The target is a putative pre-16S rRNA nuclease from Micrococcales.

Target sequence: MPAGHEQNLSEGLPRGVRLGVDVGDVRVGLARSDLDGMIATPVETLERDTSVRRVAEEARELDAHVIMVGLPRSLNGAEGAAAQKARAFAAELVTLLSGQEPEIEVRLIDERLTTVSAHKALHSSGRKGRKHRQVVDQVAAVMILQQALDTERSTGARSGERVQAPAVPDTTQEDT

Starting minibinder: MNAQQYKDLPMAQAREIVLLMELADLQEGSPESERTRQRWDKAIADFFETQEKLTAAVEREAAQ

Predicted structure:
């Protein structure tokens, strides 16, 4: 039995950066981990319109192994417009990262697990009187990522629902 | 400060930020809303101060 440290069941996972993403209507929060997946820290707040490209660029620059995208569900588990936007964001990332070697996974993290309605609170963008609301998106990304990291260490497996490219072979039916 | 201690403080700070923001929204239009927003501003500042220290500590450990 190891003395003086916690068990880290994530030893079977590749060492490397994990990214965390909080998808909002106007802005996207970005966080990263250390190489051992212990601590989530904020990176940046991105404009929604360019954020998929910017997240993919950051993942490549950091040699990230996984991008953890928050999936905001209502307390009863229902998925509304915010969840649909998060799923669309994740699908766009998978498409943009297609063919990347080594593969960069994209996973959806159910936000009900540890946060106290972080997405609901952070989506109230119209009432800010100060620029600090813009950085709160990074706080949400840290919360999402840290939960995923804690789950990796306790279970030895990646958190969340893996997002795969659309399973549609007939999308290549162009005749020209 | 070890990695376990570093995990607990930032997450507690993040939860406080979220709760204060939600409280300020519930108090919209009342005198209490301004005091809650001031507490919220301080909580954000504290979180990022902790993050600067944490980032430095993580980078120092990785360089060793």
């Amino acid at each position: 039995m190891p003395a003086g440290h916690e068990q880290n069941l994530s030893e079977g996972l590749p060492r490397g950066v994990r990214l965390g993403v909080d998808v909002g209507d106007v802005r996207v929060g970005l966080a990263r981990s250390d190489l051992d997946g212990m601590i989530a820290t904020p990176v940046e707040t991105l404009e929604r319109d360019t954020s998929v490209r910017r997240v993919a660029e950051e993942a490549r620059e950091l040699d990230a192994h996984v991008i953890m995208v928050g999936l905001p569900r209502s307390l009863n588990g229902a998925e509304g417009a915010a969840a649909q936007k998060a799923r669309a964001f994740a699908a766009e990332l998978v498409t943009l990262l297609s063919g990347q070697e080594p593969e960069i996974e994209v996973r959806l993290i159910d936000e009900r697990l540890t946060t106290v309605s972080a997405h609901k609170a952070l989506h109230s963008s119209g009432r800010k009187g100060r620029k600090h609301r813009q950085v709160v998106d990074q706080v949400a990304a840290v919360m999402i990522l840290q939960q995923a990291l804690d789950t990796e260490r306790s279970t030895g497996a990646r958190s969340g629902e893996r997002v795969q490219a659309p399973a549609v072979p007939d999308t290549t039916q162009e005749d020209t | 400060m070890n990695a376990q201690q570093y995990k607990d403080l930032p997450m507690a700070q993040a939860r406080e930020i979220v709760l204060l923001m939600e409280l300020a929204d519930l108090q919209e239009g009342s005198p209490e809303s301004e005091r809650t927003r001031q507490r919220w501003d301080k909580a954000i500042a504290d979180f990022f101060e902790t993050q600067e220290k944490l980032t430095a500590a993580v980078e120092r450990e990785a360089a060793q």

All structures here are computed, and every effect on binding is a prediction rather than a measurement.

## D41I+F48I

The first mutant, D41I+F48I, alters the binder's second helix and ranks worse than its parent, the starting design. In the parent, Phe48 rests against target Pro42, while Asp41 only grazes target His132. The mutant cannot be placed reliably on the target, so its contacts are unknown. Isoleucine may cover the proline less well than a flat aromatic ring does, but either mutation could be responsible, and neither is kept.

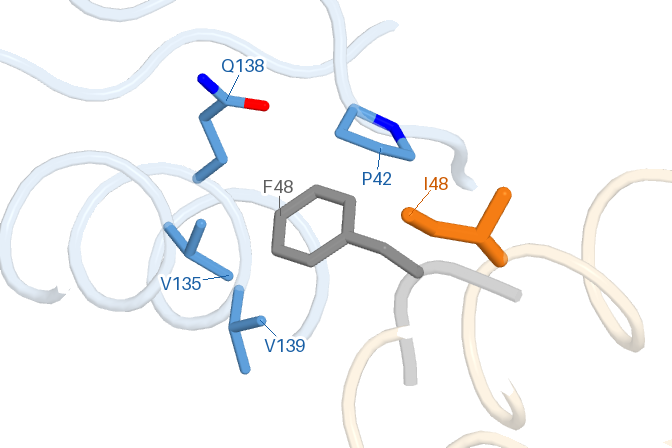
F48I is shown near target Pro42, Val135, Gln138 and Val139, with the old side chain gray, the new one orange and target residues blue. In every panel, a dashed line is a polar contact in that particular model; a bond that most other predictions lack is treated as absent in the text.

## A14I+E28D

A14I+E28D is predicted to weaken binding and is set aside. Ala14, in the binder's first helix, lies against target Met143, and Glu28, in the binder's loop, forms a salt bridge with target Arg127. No dependable complex emerges for the mutant. A branched isoleucine could crowd the methionine, and the shorter aspartate could fall short of the arginine, but the two effects cannot be separated.

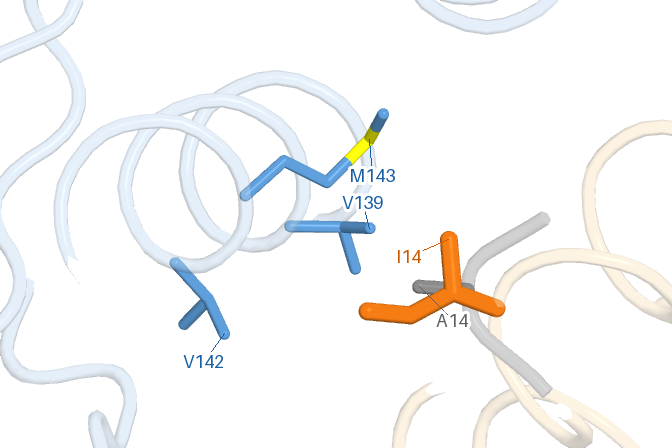
A14I is shown with target Val139, Val142 and Met143.

## Q4E+M21Q

With Q4E+M21Q, both in the first helix, the ranking is essentially unchanged. Binder Gln4 has no consistent partner, whereas Glu4 pairs with target Arg153. Gln21 meets target Val136 just as Met21 does. Elsewhere, binder Lys7 gains a salt bridge to target Asp150, and binder Ile17 loses contact with target Val139. Exposed charge pairs often add little because water already solvates them well, which may be the case here. The parent stays.

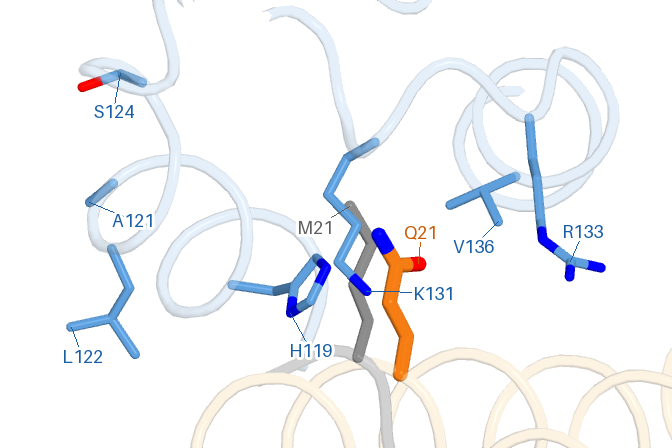
M21Q appears among target residues including His119, Arg133 and Val136.

## R37L+F47W

The second-helix mutant R37L+F47W ranks about level with the parent and is not carried forward. Neither arginine nor leucine at position 37 engages the target steadily. Binder Phe47 sits against target Val139 and Val142, and tryptophan keeps both while extending to target Pro42. Binder Lys7 also pairs with target Asp150, and binder Asp41 hydrogen-bonds to target His132. This hydrophobic patch seems to accept a larger aromatic ring, though the added contacts bring no net gain.

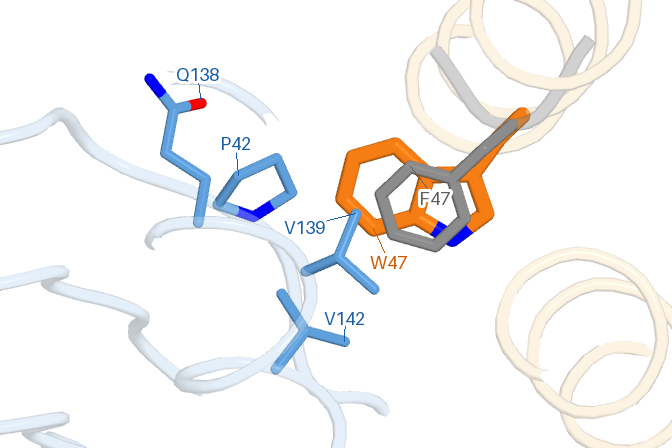
F47W is drawn beside target Pro42, Gln138, Val139 and Val142.

## L54A

On its own, L54A makes little difference to predicted binding. Leu54, in the binder's second helix, leans on Ile39 in a target loop, which alanine scarcely reaches. Binder Ile17 also loses target Val139, while binder Arg37 gains contact with target Arg127 and binder Asp41 bonds to target His132. The leucine's bulk appears dispensable in this setting, or else the other adjustments make up for it. The starting design remains the parent.

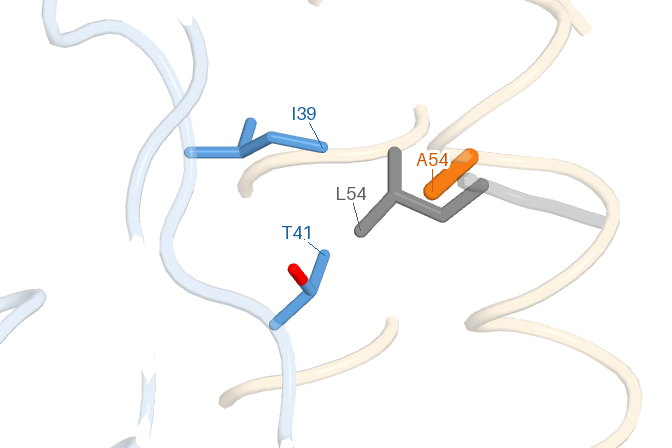
L54A is shown next to target Ile39 and Thr41.

## I44V+F47I

Combining two second-helix mutations in I44V+F47I is predicted to impair binding, and the pair is dropped. In the parent, Ile44 contacts target Val135 and Phe47 covers target Val139 and Val142, a row of valines along one helix. The mutant has no trustworthy bound arrangement. Both replacements remain hydrophobic but are smaller, so a plausible reading is that they no longer fill the space against this row.

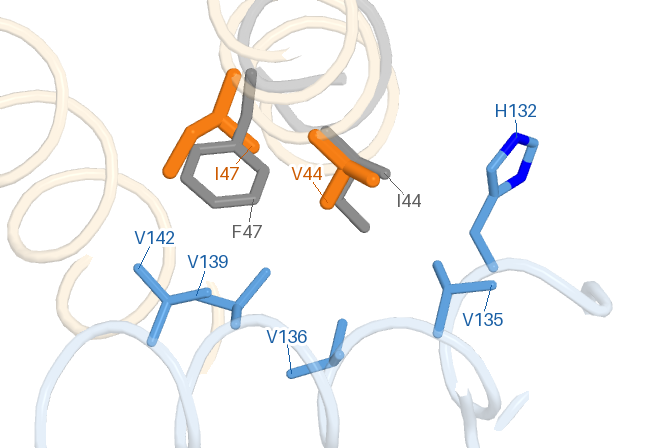
I44V+F47I is overlaid on the parent's pose, with target His132, Val135, Val136, Val139 and Val142.

## A3I+F47V

A3I+F47V ranks far worse than the parent and is discarded. Ala3, near the start of the binder's first helix, only brushes target Met38, whereas binder Phe47 spans target Val139 and Val142. The mutant's position on the target is uncertain. Losing the ring's reach is the likelier cause, although a bulkier residue at position 3 may contribute.

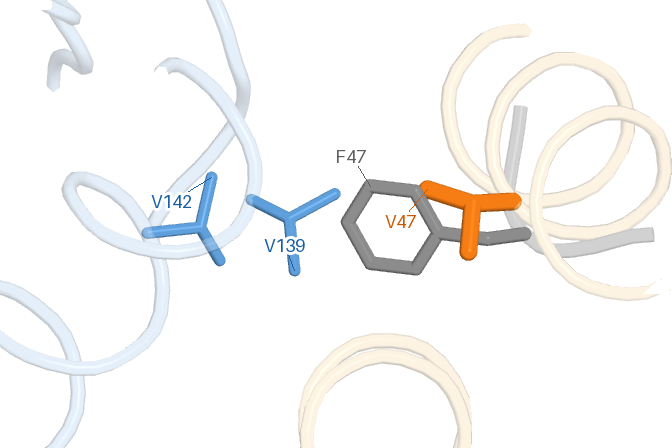
F47V is laid onto the parent's pose beside target Val139 and Val142.

## E22L+T55Y

Predicted binding holds steady with E22L+T55Y. In the binder's first helix, Glu22 has no lasting contact, and leucine there reaches target His119. In the second, Tyr55 skims target Thr41 as lightly as Thr55 does. The hydrogen bond between binder Asp41 and target His132 appears again. The leucine contact may be too peripheral to matter much, and the parent is retained.

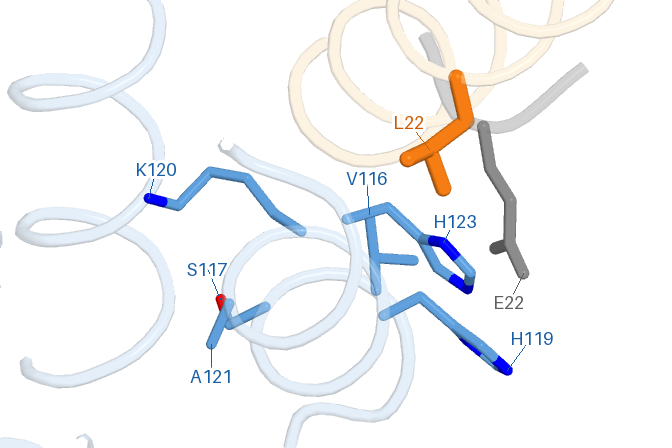
E22L is shown with target residues including His119, Lys120 and His123.

## E22Y+F47S

E22Y+F47S is predicted to weaken binding greatly, so neither mutation is kept. No reliable complex shows whether Tyr22 finds the partner that Glu22 lacks. At binder position 47, a small polar serine replaces the ring that covers target Val139 and Val142. Leaving those valines uncovered would fit the other mutants that shrink this side chain, though the tyrosine's share is unknown.

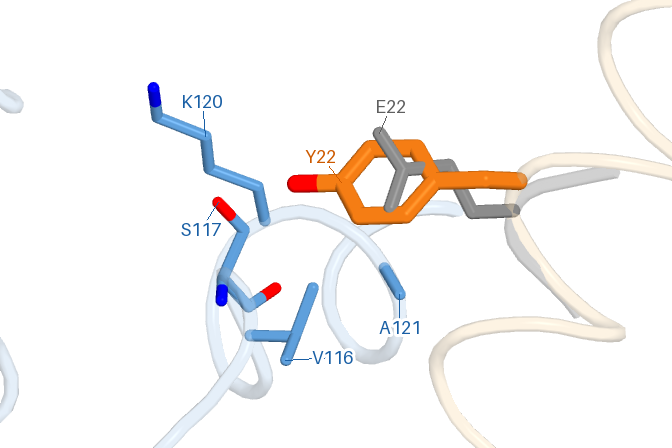
E22Y is superimposed on the parent's pose near target Val116, Ser117, Lys120 and Ala121.

## M21Q

Taken alone, M21Q ranks about the same as the parent and is not adopted. Both side chains touch target Val136 from the binder's first helix. Binder Asp41 gains its bond to target His132, while binder Lys7 loses contact with target Arg153. Glutamine is similar to methionine in length, which suggests that reach counts for more than strict hydrophobicity here.

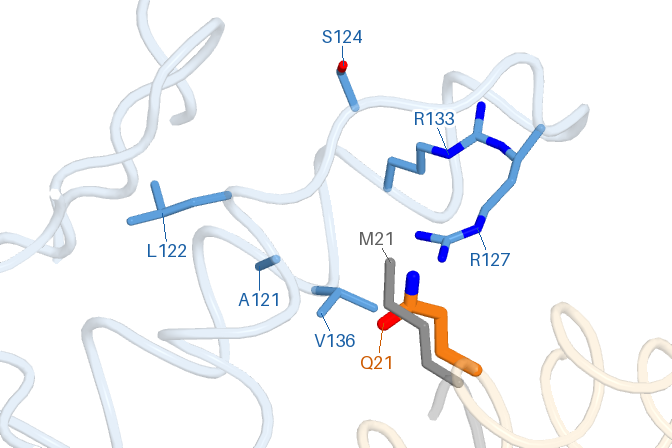
M21Q is pictured with target residues including Arg127, Arg133 and Val136.

## Y6M+W40Y

Y6M+W40Y is predicted neither to improve nor to impair binding appreciably. Met6, in the binder's first helix, settles against target Ile39, which Tyr6 hardly meets. In the second helix, Tyr40 preserves the contact that Trp40 makes with target Val136, and binder Phe48 picks up target Gln138. Exchanging one aromatic residue for another seems to leave position 40 doing much the same job. The parent is unchanged.

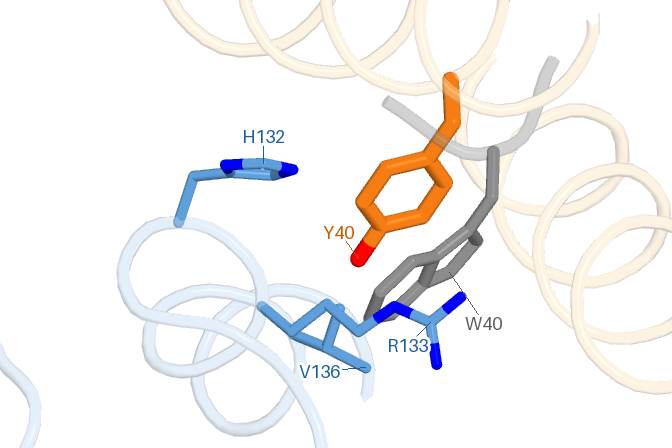
W40Y is shown with target His132, Arg133 and Val136.

## M11Y+W40D

The mutant M11Y+W40D ranks on a par with the parent, which stays in place. Met11, in the binder's first helix, lies against target Met143 and Gln146. Tyrosine keeps these, adds target Gln147, and hydrogen-bonds to that residue's backbone and to target Asp150. Asp40, however, gives up the tryptophan's contact with target Val136 and finds no steady substitute.

The binder also shifts: its Phe47 reaches target Met143 and its Phe48 reaches target Val139, while its Lys7 and Ile17 lose target Arg153 and Val139, respectively. Gains at one site may offset losses at the other, so a level result need not mean that each mutation is neutral.

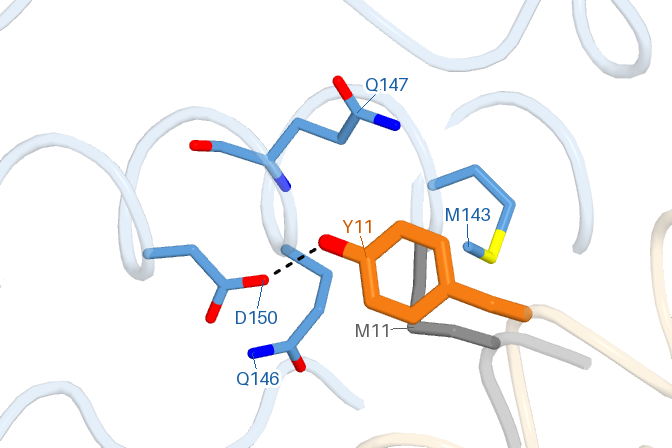
M11Y is drawn with target Met143, Gln146, Gln147 and Asp150.

## Y6V+F47I

For Y6V+F47I, the prediction is sharply impaired binding, and the mutant is rejected. Binder Tyr6 has only a glancing contact with target Ile39, while isoleucine again removes the ring over target Val139 and Val142. The mutant cannot be positioned with confidence. Every mutant with a nonaromatic residue at 47 has lost ground, which implicates that position, although the contacts do not explain why this pair fares worse than I44V+F47I.

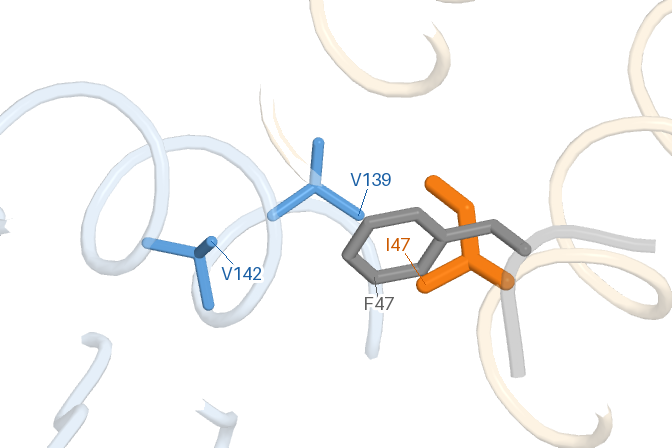
F47I is placed on the parent's pose next to target Val139 and Val142.

## W40L

The single mutation W40L ranks far better and becomes the new parent. Trp40, in the binder's second helix, contacts target Val136, whereas Leu40 rests against target His132. Its neighbors engage the same histidine, binder Met21 by lying against it and binder Asp41 through a hydrogen bond. Farther away, binder Lys7 trades its packing against target Arg153 for a salt bridge with target Asp150.

The Asp41 and Lys7 interactions also occur in mutants with no predicted gain, so they are unlikely to be the whole explanation. More probably, a compact hydrophobic side chain lets this end of the binder fit around the histidine. That would agree with the lack of gain from bulky tyrosine and charged aspartate, though each came with a second mutation.

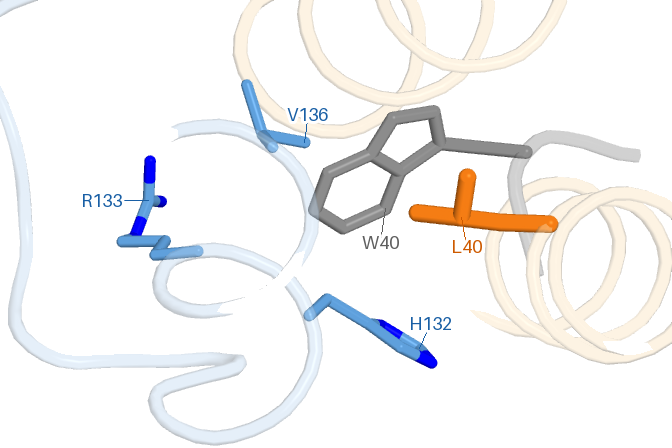
W40L is shown beside target His132, Arg133 and Val136.

## K7H+L54A

Added to the W40L parent, K7H+L54A is predicted to strengthen binding, and both mutations are carried forward. Lys7, in the binder's first helix, touches target Gln146 and pairs with target Asp150, but its positive charge sits close to target Arg153. His7 lies against both Gln146 and Asp150 and hydrogen-bonds to the aspartate. Being mostly uncharged, histidine may keep a polar link while easing the repulsion.

Binder Ala54 again nearly loses touch with target Ile39. Because L54A alone is neutral in the starting design, His7 is the likelier source of the gain, though that comparison involves a different parent.

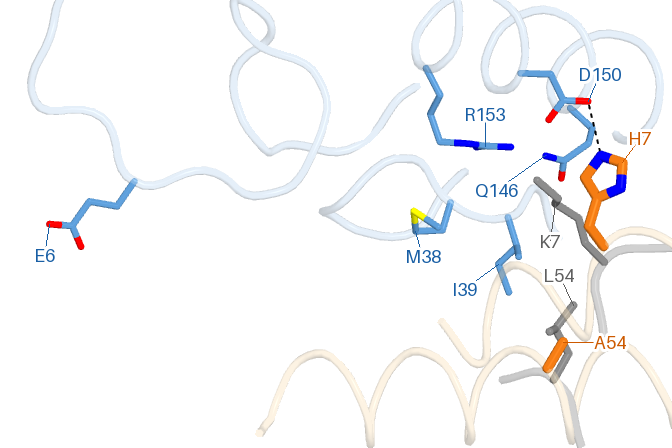
K7H+L54A is shown with target residues including Ile39, Gln146, Asp150 and Arg153.

## P10Y+A54L

P10Y+A54L ranks better than the parent carrying K7H+W40L+L54A and replaces it. Pro10, in the binder's first helix, has no stable contact. Tyr10 reaches target Val142 and hydrogen-bonds to the backbone of target Ala40, a site that suits a nonpolar ring with a polar tip. Removing proline may also steady the helix. Leu54 returns and restores the contact with target Ile39.

Elsewhere, binder Arg15 gains target Met143, while binder Phe48, Gln51 and Val58 lose target Val135, Pro42 and Asp34, respectively. The earlier indifference to L54A hints that tyrosine matters more, but the gain belongs to the pair.

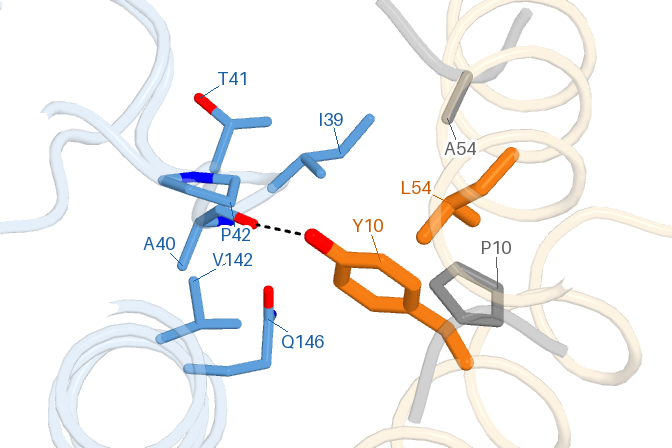
P10Y+A54L is drawn with target residues including Ile39, Ala40 and Val142.

## The resulting design

The best design overall carries K7H+P10Y+W40L, with position 54 back at its original leucine. It ranks far better than the start, and its interface is modeled with confidence.

Final sequence: MNAQQYHDLYMAQAREIVLLMELADLQEGSPESERTRQRLDKAIADFFETQEKLTAAVEREAAQ

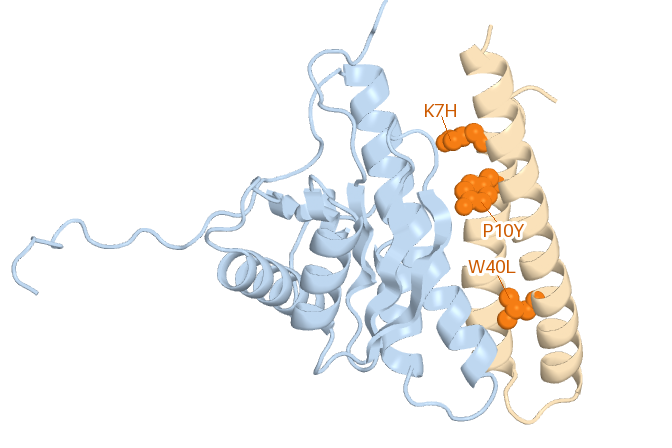
The whole final complex is shown with the target pale blue, the binder pale orange and the side chains of K7H+P10Y+W40L as orange spheres.

## What the target favors

The predictions favor a binder that covers the hydrophobic helical face formed by target Val135, Val136, Val139, Val142 and Met143. Binder Met11, Ala14, Ile17, Met21, Ile44 and Phe47 supply most of that cover, while binder Phe48, Leu54 and Val58 extend it over target Pro42, Ile39 and Met38. Position 47 appears to need an aromatic ring, either phenylalanine or tryptophan. Positions 21 and 54 are more forgiving, accepting glutamine and alanine, respectively.

Around this core, the favored binder has a compact hydrophobic leucine at 40 against target His132, a mostly neutral hydrogen-bonding residue at 7 beside target Asp150, and a tyrosine at 10 linking target Val142 to the backbone of target Ala40.

The predictions argue most consistently against isoleucine, valine or serine at binder position 47, and more tentatively against a positive charge near target Arg153. D41I+F48I and A14I+E28D are also disfavored, though only as pairs. Extra contacts at the rim, such as those of binder Glu4 or Leu22, come with no predicted gain in the mutants that carry them.